Side-chain replacements in a minibinder for a GNAT acetyltransferase

The starting design is a 71-residue minibinder that lays two helices against an acetyltransferase (GNAT) family protein from Alcaligenaceae. All structures and binding effects described here are model predictions, not experimental findings.

Target sequence: MFEYRLLSPADIGEICRLQEVCYSADFHESPRSLLAKVLAAPQSCFLACREGRAVAYILALPWKAGEPIALDSACCSIPQAADCMYIHDMAVGPSARGGGAGRQLLERVHAVAERLSLRRHCLVAVQGAASFWERHGFRRQEAGSGIDSCLARYGPDALYMERIVPQAAYGGPPDML

Starting binder sequence: MDLNKVKIEDLNEEQLEELEELLEEFNDEINRMIKWFYEEYEDYISEEEKEEVVEKWIEEIIKVMIYILLQ

Structure prediction before any mutation:
């Protein structure tokens, strides 16, 4: 059984450790880049723990669809007119695989996206992860010129993917608040 | 890396100046996170509890920045 909670800056050391076991070095982000994202989006970044130790994490932020976030950026500013929940990174360590941690982290991000009325969810799939995301309702999208340049930095197999949640699945019509 | 083992005393004078620069660079982001926290938990915890959480977060941020500078 895993325990789930929001990330805090104290967790960055554990995120760095998980990056090393989950991703090749080409996808590692510096502690400064990670700090920038945790501070920018404190409501939508989550950690999964077992016996006090981090075993998985997800970094997601309100963002603009079609504008993937570059790896290892030194700063991060949430757009004023965010129109999607962008999943920047998710890592599930070897000891947590098959235990549902990825699904549980994703469900928590989806709940935040619902509270923020962000029906579009976006990501860049790398390292053969497209089938996992397809099982969670994401579909490949044709990229614009800006997306193509960012995808090139993620490698030749990177795919930009989106999921659209129907308005009826989200709560409260606009005139009820 | 173990953030419990970094200390401000591990920084030399040049690194202390760099720490001040990092804090200035992240000032807006830190203030936005603090504002978000106060608004999100307005009805859930006391003002004293909120202050304690924010103090802890500031300490954690500084530890990360010290770690960055010691690399």
């Amino acid at each position: 059984m895993f325990e789930y909670r929001l990330l805090s800056p104290a967790d960055i050391g554990e995120i760095c450790r998980l990056q090393e076991v989950c991703y090749s070095a080409d996808f590692h982000e510096s502690p400064r880049s990670l700090l920038a994202k945790v501070l920018a989006a404190p409501q939508s970044c989550f950690l999964a723990c077992r016996e006090g130790r981090a075993v998985a994490y997800i970094l997601a932020l309100p963002w603009k669809a079609g504008e993937p976030i570059a790896l290892d950026s030194a700063c991060c500013s949430i757009p004023q007119a965010a129109d999607c929940m962008y999943i920047h990174d998710m890592a599930v360590g070897p000891s947590a695989r098959g235990g549902g941690a990825g699904r549980q982290l994703l469900e928590r991000v989806h709940a935040v996206a619902e509270r923020l009325s962000l029906r579009r969810h976006c990501l860049v799939a790398v390292q053969g992860a497209a089938s996992f995301w397809e099982r969670h309702g994401f579909r490949r999208q044709e990229a614009g010129s800006g997306i193509d340049s960012c995808l090139a930095r993620y490698g030749p197999d990177a795919l930009y993917m989106e999921r659209i949640v129907p308005q009826a699945a989200y709560g409260g019509p606009p005139d009820m608040l | 890396m173990d953030l419990n083992k970094v200390k401000i005393e591990d920084l030399n004078e040049e690194q202390l100046e760099e720490l001040e620069e990092l804090l200035e660079e992240f000032n807006d982001e830190i203030n936005r996170m603090i504002k978000w926290f106060y608004e999100e938990y307005e009805d859930y915890i006391s003002e004293e509890e909120k202050e304690e959480v924010v103090e802890k977060w500031i300490e954690e941020i500084i530890k990360v920045m010290i770690y960055i500078l010691l690399q």

The binder's first helix covers the target's Arg32, Leu35, Ala36, Leu39, Pro42 and Gln43. Its second helix runs from the target's Ser8, Pro9 and Ala10 across Ile12 and Leu35 to Pro31. Each mutant is compared with the baseline, the best design up to that point.

1. Replacing Glu52 with Lys leaves predicted binding essentially as it was. Neither side chain at this second-helix position keeps a steady hold on the target, which probably explains why the charge reversal is tolerated. Elsewhere, the binder's Glu60 gains a hydrogen bond to the backbone of target Ala10, and its Glu29 loses touch with target Leu39. The baseline stays.

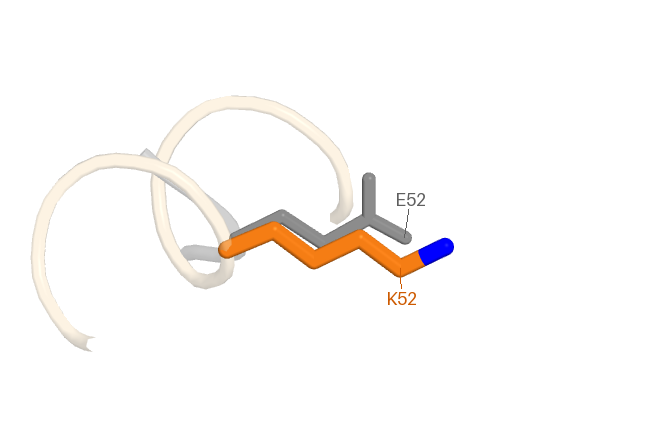
Glu52 to Lys, with the old side chain gray and the new one orange; target residues, blue in these close-ups, are too distant to appear here. Dashes in these pictures mark polar contacts in a single prediction; the text follows the consensus of the predictions, so the two can differ.

2. In the Glu29 to Leu mutant, the modelled interaction is strengthened. Glutamate on the first helix rests against target Leu39, whereas leucine also reaches Ala36 and Ala40. All are nonpolar, so the likely benefit is that a hydrocarbon side chain covers this patch without bringing a charge into it. This mutant becomes the baseline.

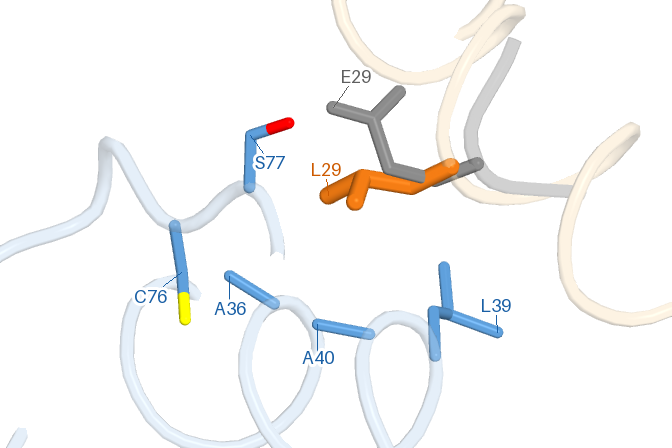
Glu29 to Leu, with target Ala36, Leu39, Ala40, Cys76 and Ser77.

3. With Glu25 changed to Leu, predicted affinity is neither clearly gained nor lost. This first-helix glutamate forms a salt bridge with target Arg32, which leucine only grazes. The bridge appears dispensable, perhaps because pairing charges barely repays the cost of taking them from water. Glu25 is retained.

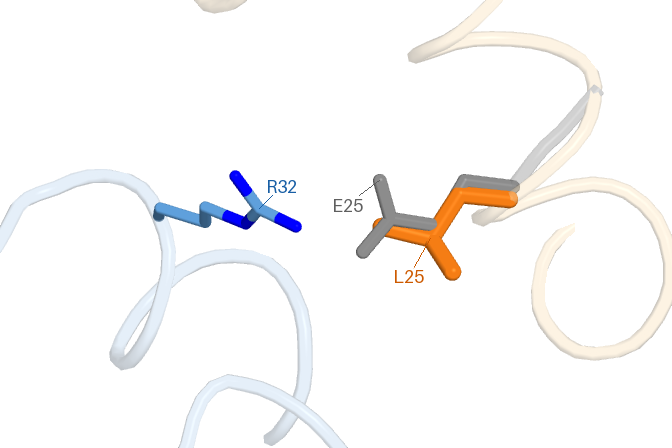
Glu25 to Leu, with target Arg32.

4. By the model's reckoning, the Glu60 to Val mutant is a far weaker binder than the baseline. Valine preserves this second-helix position's contact with target Pro9 and Ala10 but cannot hydrogen-bond to the Ala10 backbone. The binder's Val64 also parts from target Ile12. A nonpolar side chain may be a poor neighbor for that backbone, although this mutant alone cannot establish the cause. Glu60 stays.

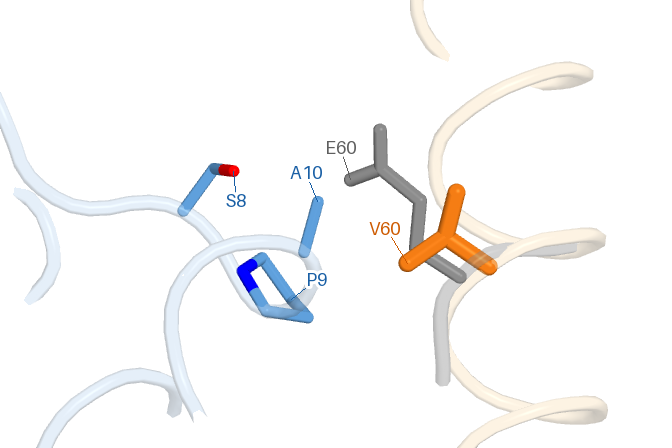
Glu60 to Val, with target Ser8, Pro9 and Ala10.

5. When Trp57 to Gln is introduced, the computed complex is about as tight as before. Both side chains merely brush target Ser8 and Pro9 from the second helix, so the large ring seems to have little to lose in this arrangement. The replacement is not kept.

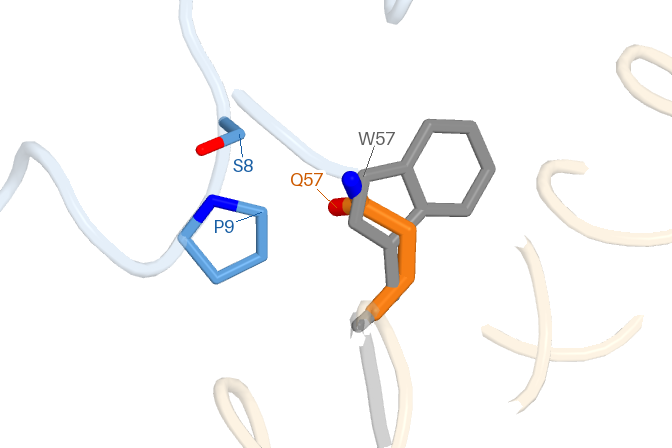
Trp57 to Gln, with target Ser8 and Pro9.

6. For the binder's Arg32 to Ser, the predicted verdict on binding is steady. The arginine extends from the first helix to lie against target Ile78 and hydrogen-bond to its backbone, while serine makes no lasting contact. This reach to a target loop apparently contributes little. The baseline is unchanged.

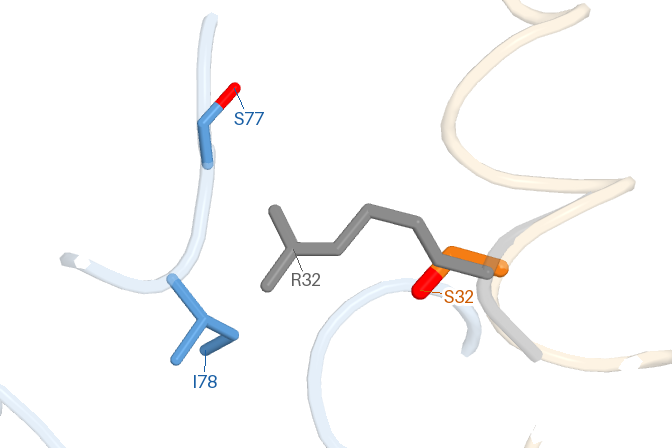
Binder Arg32 to Ser, with target Ser77 and Ile78.

7. Replacing Glu40 with Leu reduces predicted binding. Neither residue at this first-helix position consistently touches the target, so the contacts do not explain the loss. The glutamate is kept.

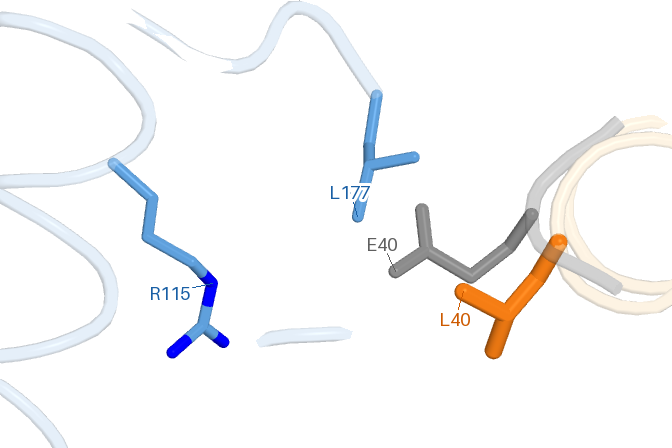
Glu40 to Leu, with target Arg115 and Leu177.

8. In the Glu25 to Arg mutant, the modelled interaction is weakened. The salt bridge to target Arg32 gives way to a close approach of like charges. Since leucine removes the same bridge without penalty, repulsion is the more plausible cause. Glu25 again stays.

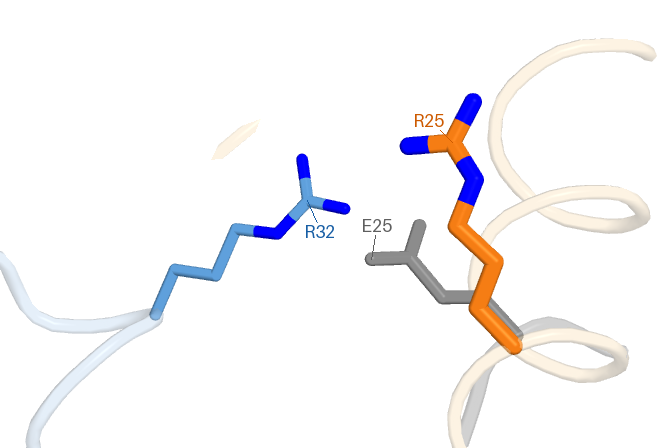
Glu25 to Arg, with target Arg32.

9. As a result of changing Ile61 to Thr, predicted affinity is gained. Isoleucine on the second helix touches target Pro9, Leu35 and Leu39, while the smaller threonine keeps only Leu35. However, the binder's Trp57, one turn away, now settles against target Leu7, Ser8 and Val38. Trimming one side chain may give its neighbor room to fit more closely. This mutant, which also carries Leu29, becomes the baseline.

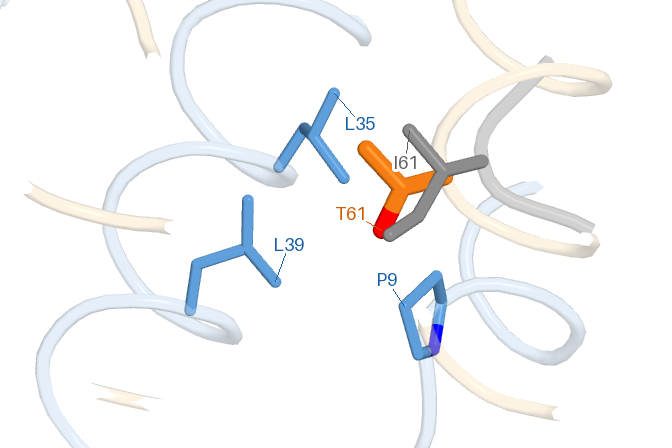
Ile61 to Thr, with target Pro9, Leu35 and Leu39.

10. The model rates the mutant with binder Arg32 changed to Pro about level with the baseline. Contact with target Ile78 disappears, as it does with serine, again suggesting that it is optional. Proline usually strains a helix, but no cost is evident here. The arginine remains.

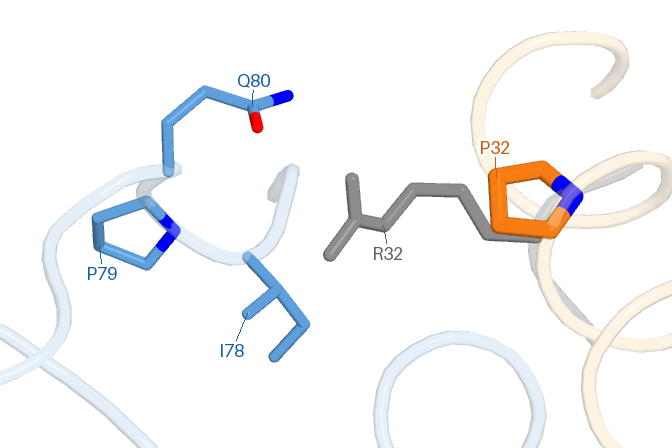
Binder Arg32 to Pro, with target Ile78, Pro79 and Gln80.

11. When Glu60 to Asp is introduced, the computed complex is hardly different in strength. The shorter acid still meets target Pro9 and Ala10 but loses the baseline's hydrogen bonds to Ser8 and the Ala10 backbone, and binder Val64 leaves target Pro9. Lost hydrogen bonds alone are therefore unlikely to explain the valine result. Negative charge may matter more, since Pro9 and Ala10 begin a target helix, where free backbone NH groups favor a nearby acid. Glu60 is retained.

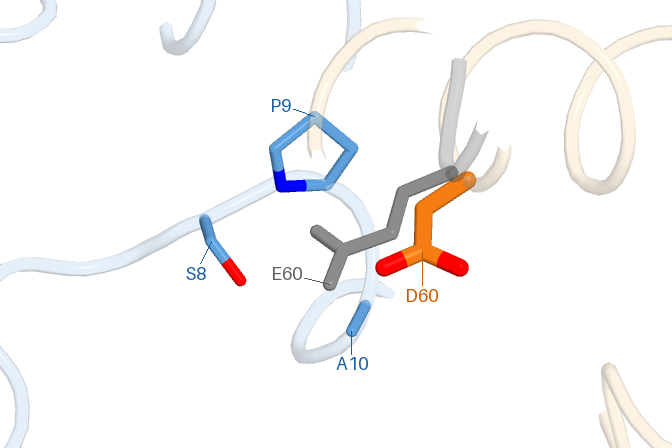
Glu60 to Asp, with target Ser8, Pro9 and Ala10.

12. For Met33 to Gly, predicted binding holds steady. Methionine on the first helix covers target Leu39 and Pro42, whereas glycine scarcely reaches Pro42. The binder's Thr61 picks up Leu39, which may compensate, although its Phe26 loses target Arg32 and its Trp57 loses target Leu7 and Ser8. The baseline stands.

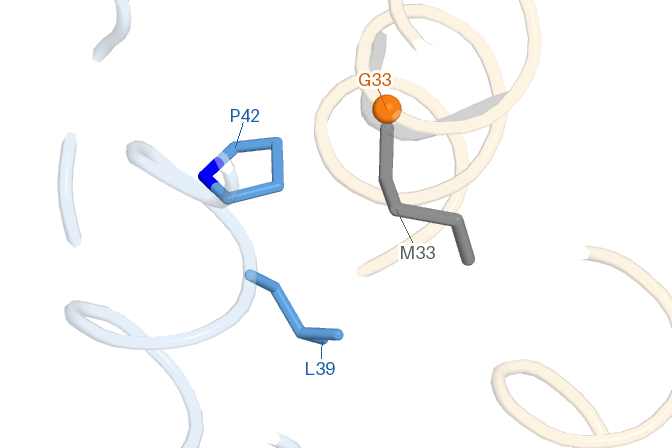
Met33 to Gly, with target Leu39 and Pro42.

13. Replacing Trp57 with Arg leaves predicted binding much the same. In this baseline the ring spreads over target Leu7, Ser8, Pro9, Val38, Leu39 and Pro42. Arginine instead lies along Ser8 and hydrogen-bonds to the Leu7 backbone. Binder Trp36 and Tyr41 gain contact with target Leu6, while binder Glu60 loses its bond to target Ala10. One set of interactions seems to substitute for another. Trp57 stays.

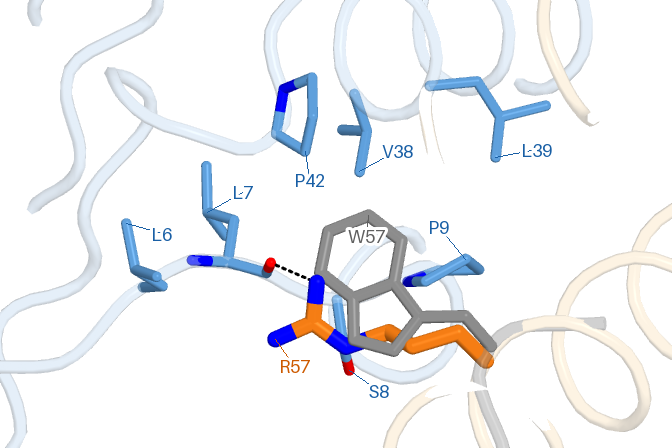
Trp57 to Arg, with target Leu6, Leu7, Ser8, Pro9, Val38, Leu39 and Pro42.

14. In the Ile68 to Val mutant, the modelled interaction is preserved. Isoleucine, near the end of the second helix, leans on target Pro31 and Arg32, which the shorter valine only skims. A close fit at this edge appears unnecessary. The replacement is not carried forward.

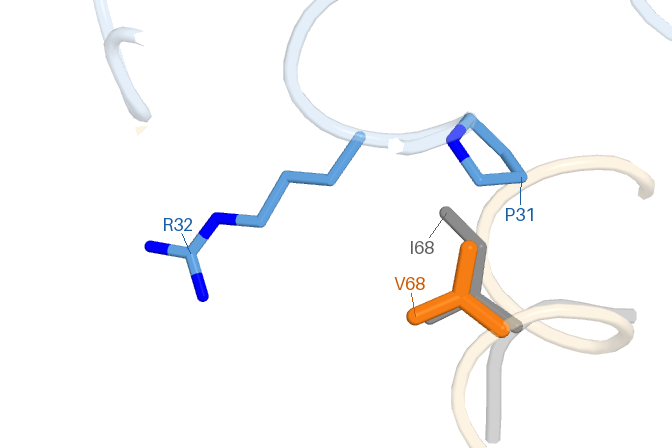
Ile68 to Val, with target Pro31 and Arg32.

15. With Glu60 changed to Ile, much predicted affinity is lost. Isoleucine still touches target Pro9 and Ala10, but the hydrogen bonds to Ser8 and Ala10 vanish. Binder Leu3 also loses target Ala10, and binder Val64 loses target Ile12 and Leu35. Like valine, and unlike aspartate, isoleucine is nonpolar and branched close to the backbone. Either property could unsettle this part of the interface. Glu60 is kept.

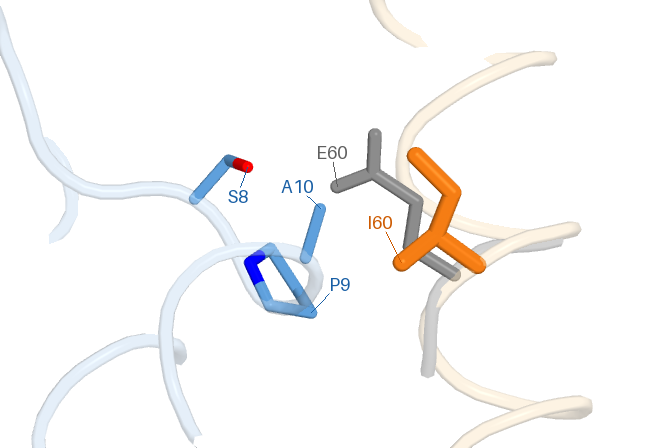
Glu60 to Ile, with target Ser8, Pro9 and Ala10.

The best design overall combines Glu29 to Leu with Ile61 to Thr. It is predicted to bind far better than the starting design, and its interface is modelled with confidence.

Final binder sequence: MDLNKVKIEDLNEEQLEELEELLEEFNDLINRMIKWFYEEYEDYISEEEKEEVVEKWIEETIKVMIYILLQ

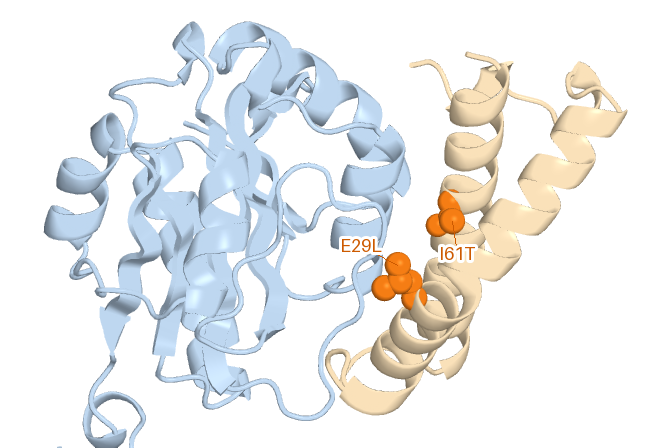
The final complex, with the target pale blue, the binder pale orange, and the side chains that differ from the start as orange spheres.

The predictions favor a binder that covers the target's nonpolar surface around Leu35, Ala36, Leu39 and Ala40 and places an acid beside its Ser8, Pro9 and Ala10. On the binder, this means leucine at position 29, the smaller threonine rather than isoleucine at 61, and glutamate or aspartate at 60. Binder Phe26, Trp36, Val64 and Met65 also line the interface, though their importance is untested. Positions 32, 33, 52, 57 and 68 tolerate the replacements tried, and position 25 accepts either glutamate or leucine. Above all, the predictions argue against valine or isoleucine at 60. They also disfavor a positive charge at 25, facing the target's Arg32, and, for reasons the contacts do not reveal, leucine at 40.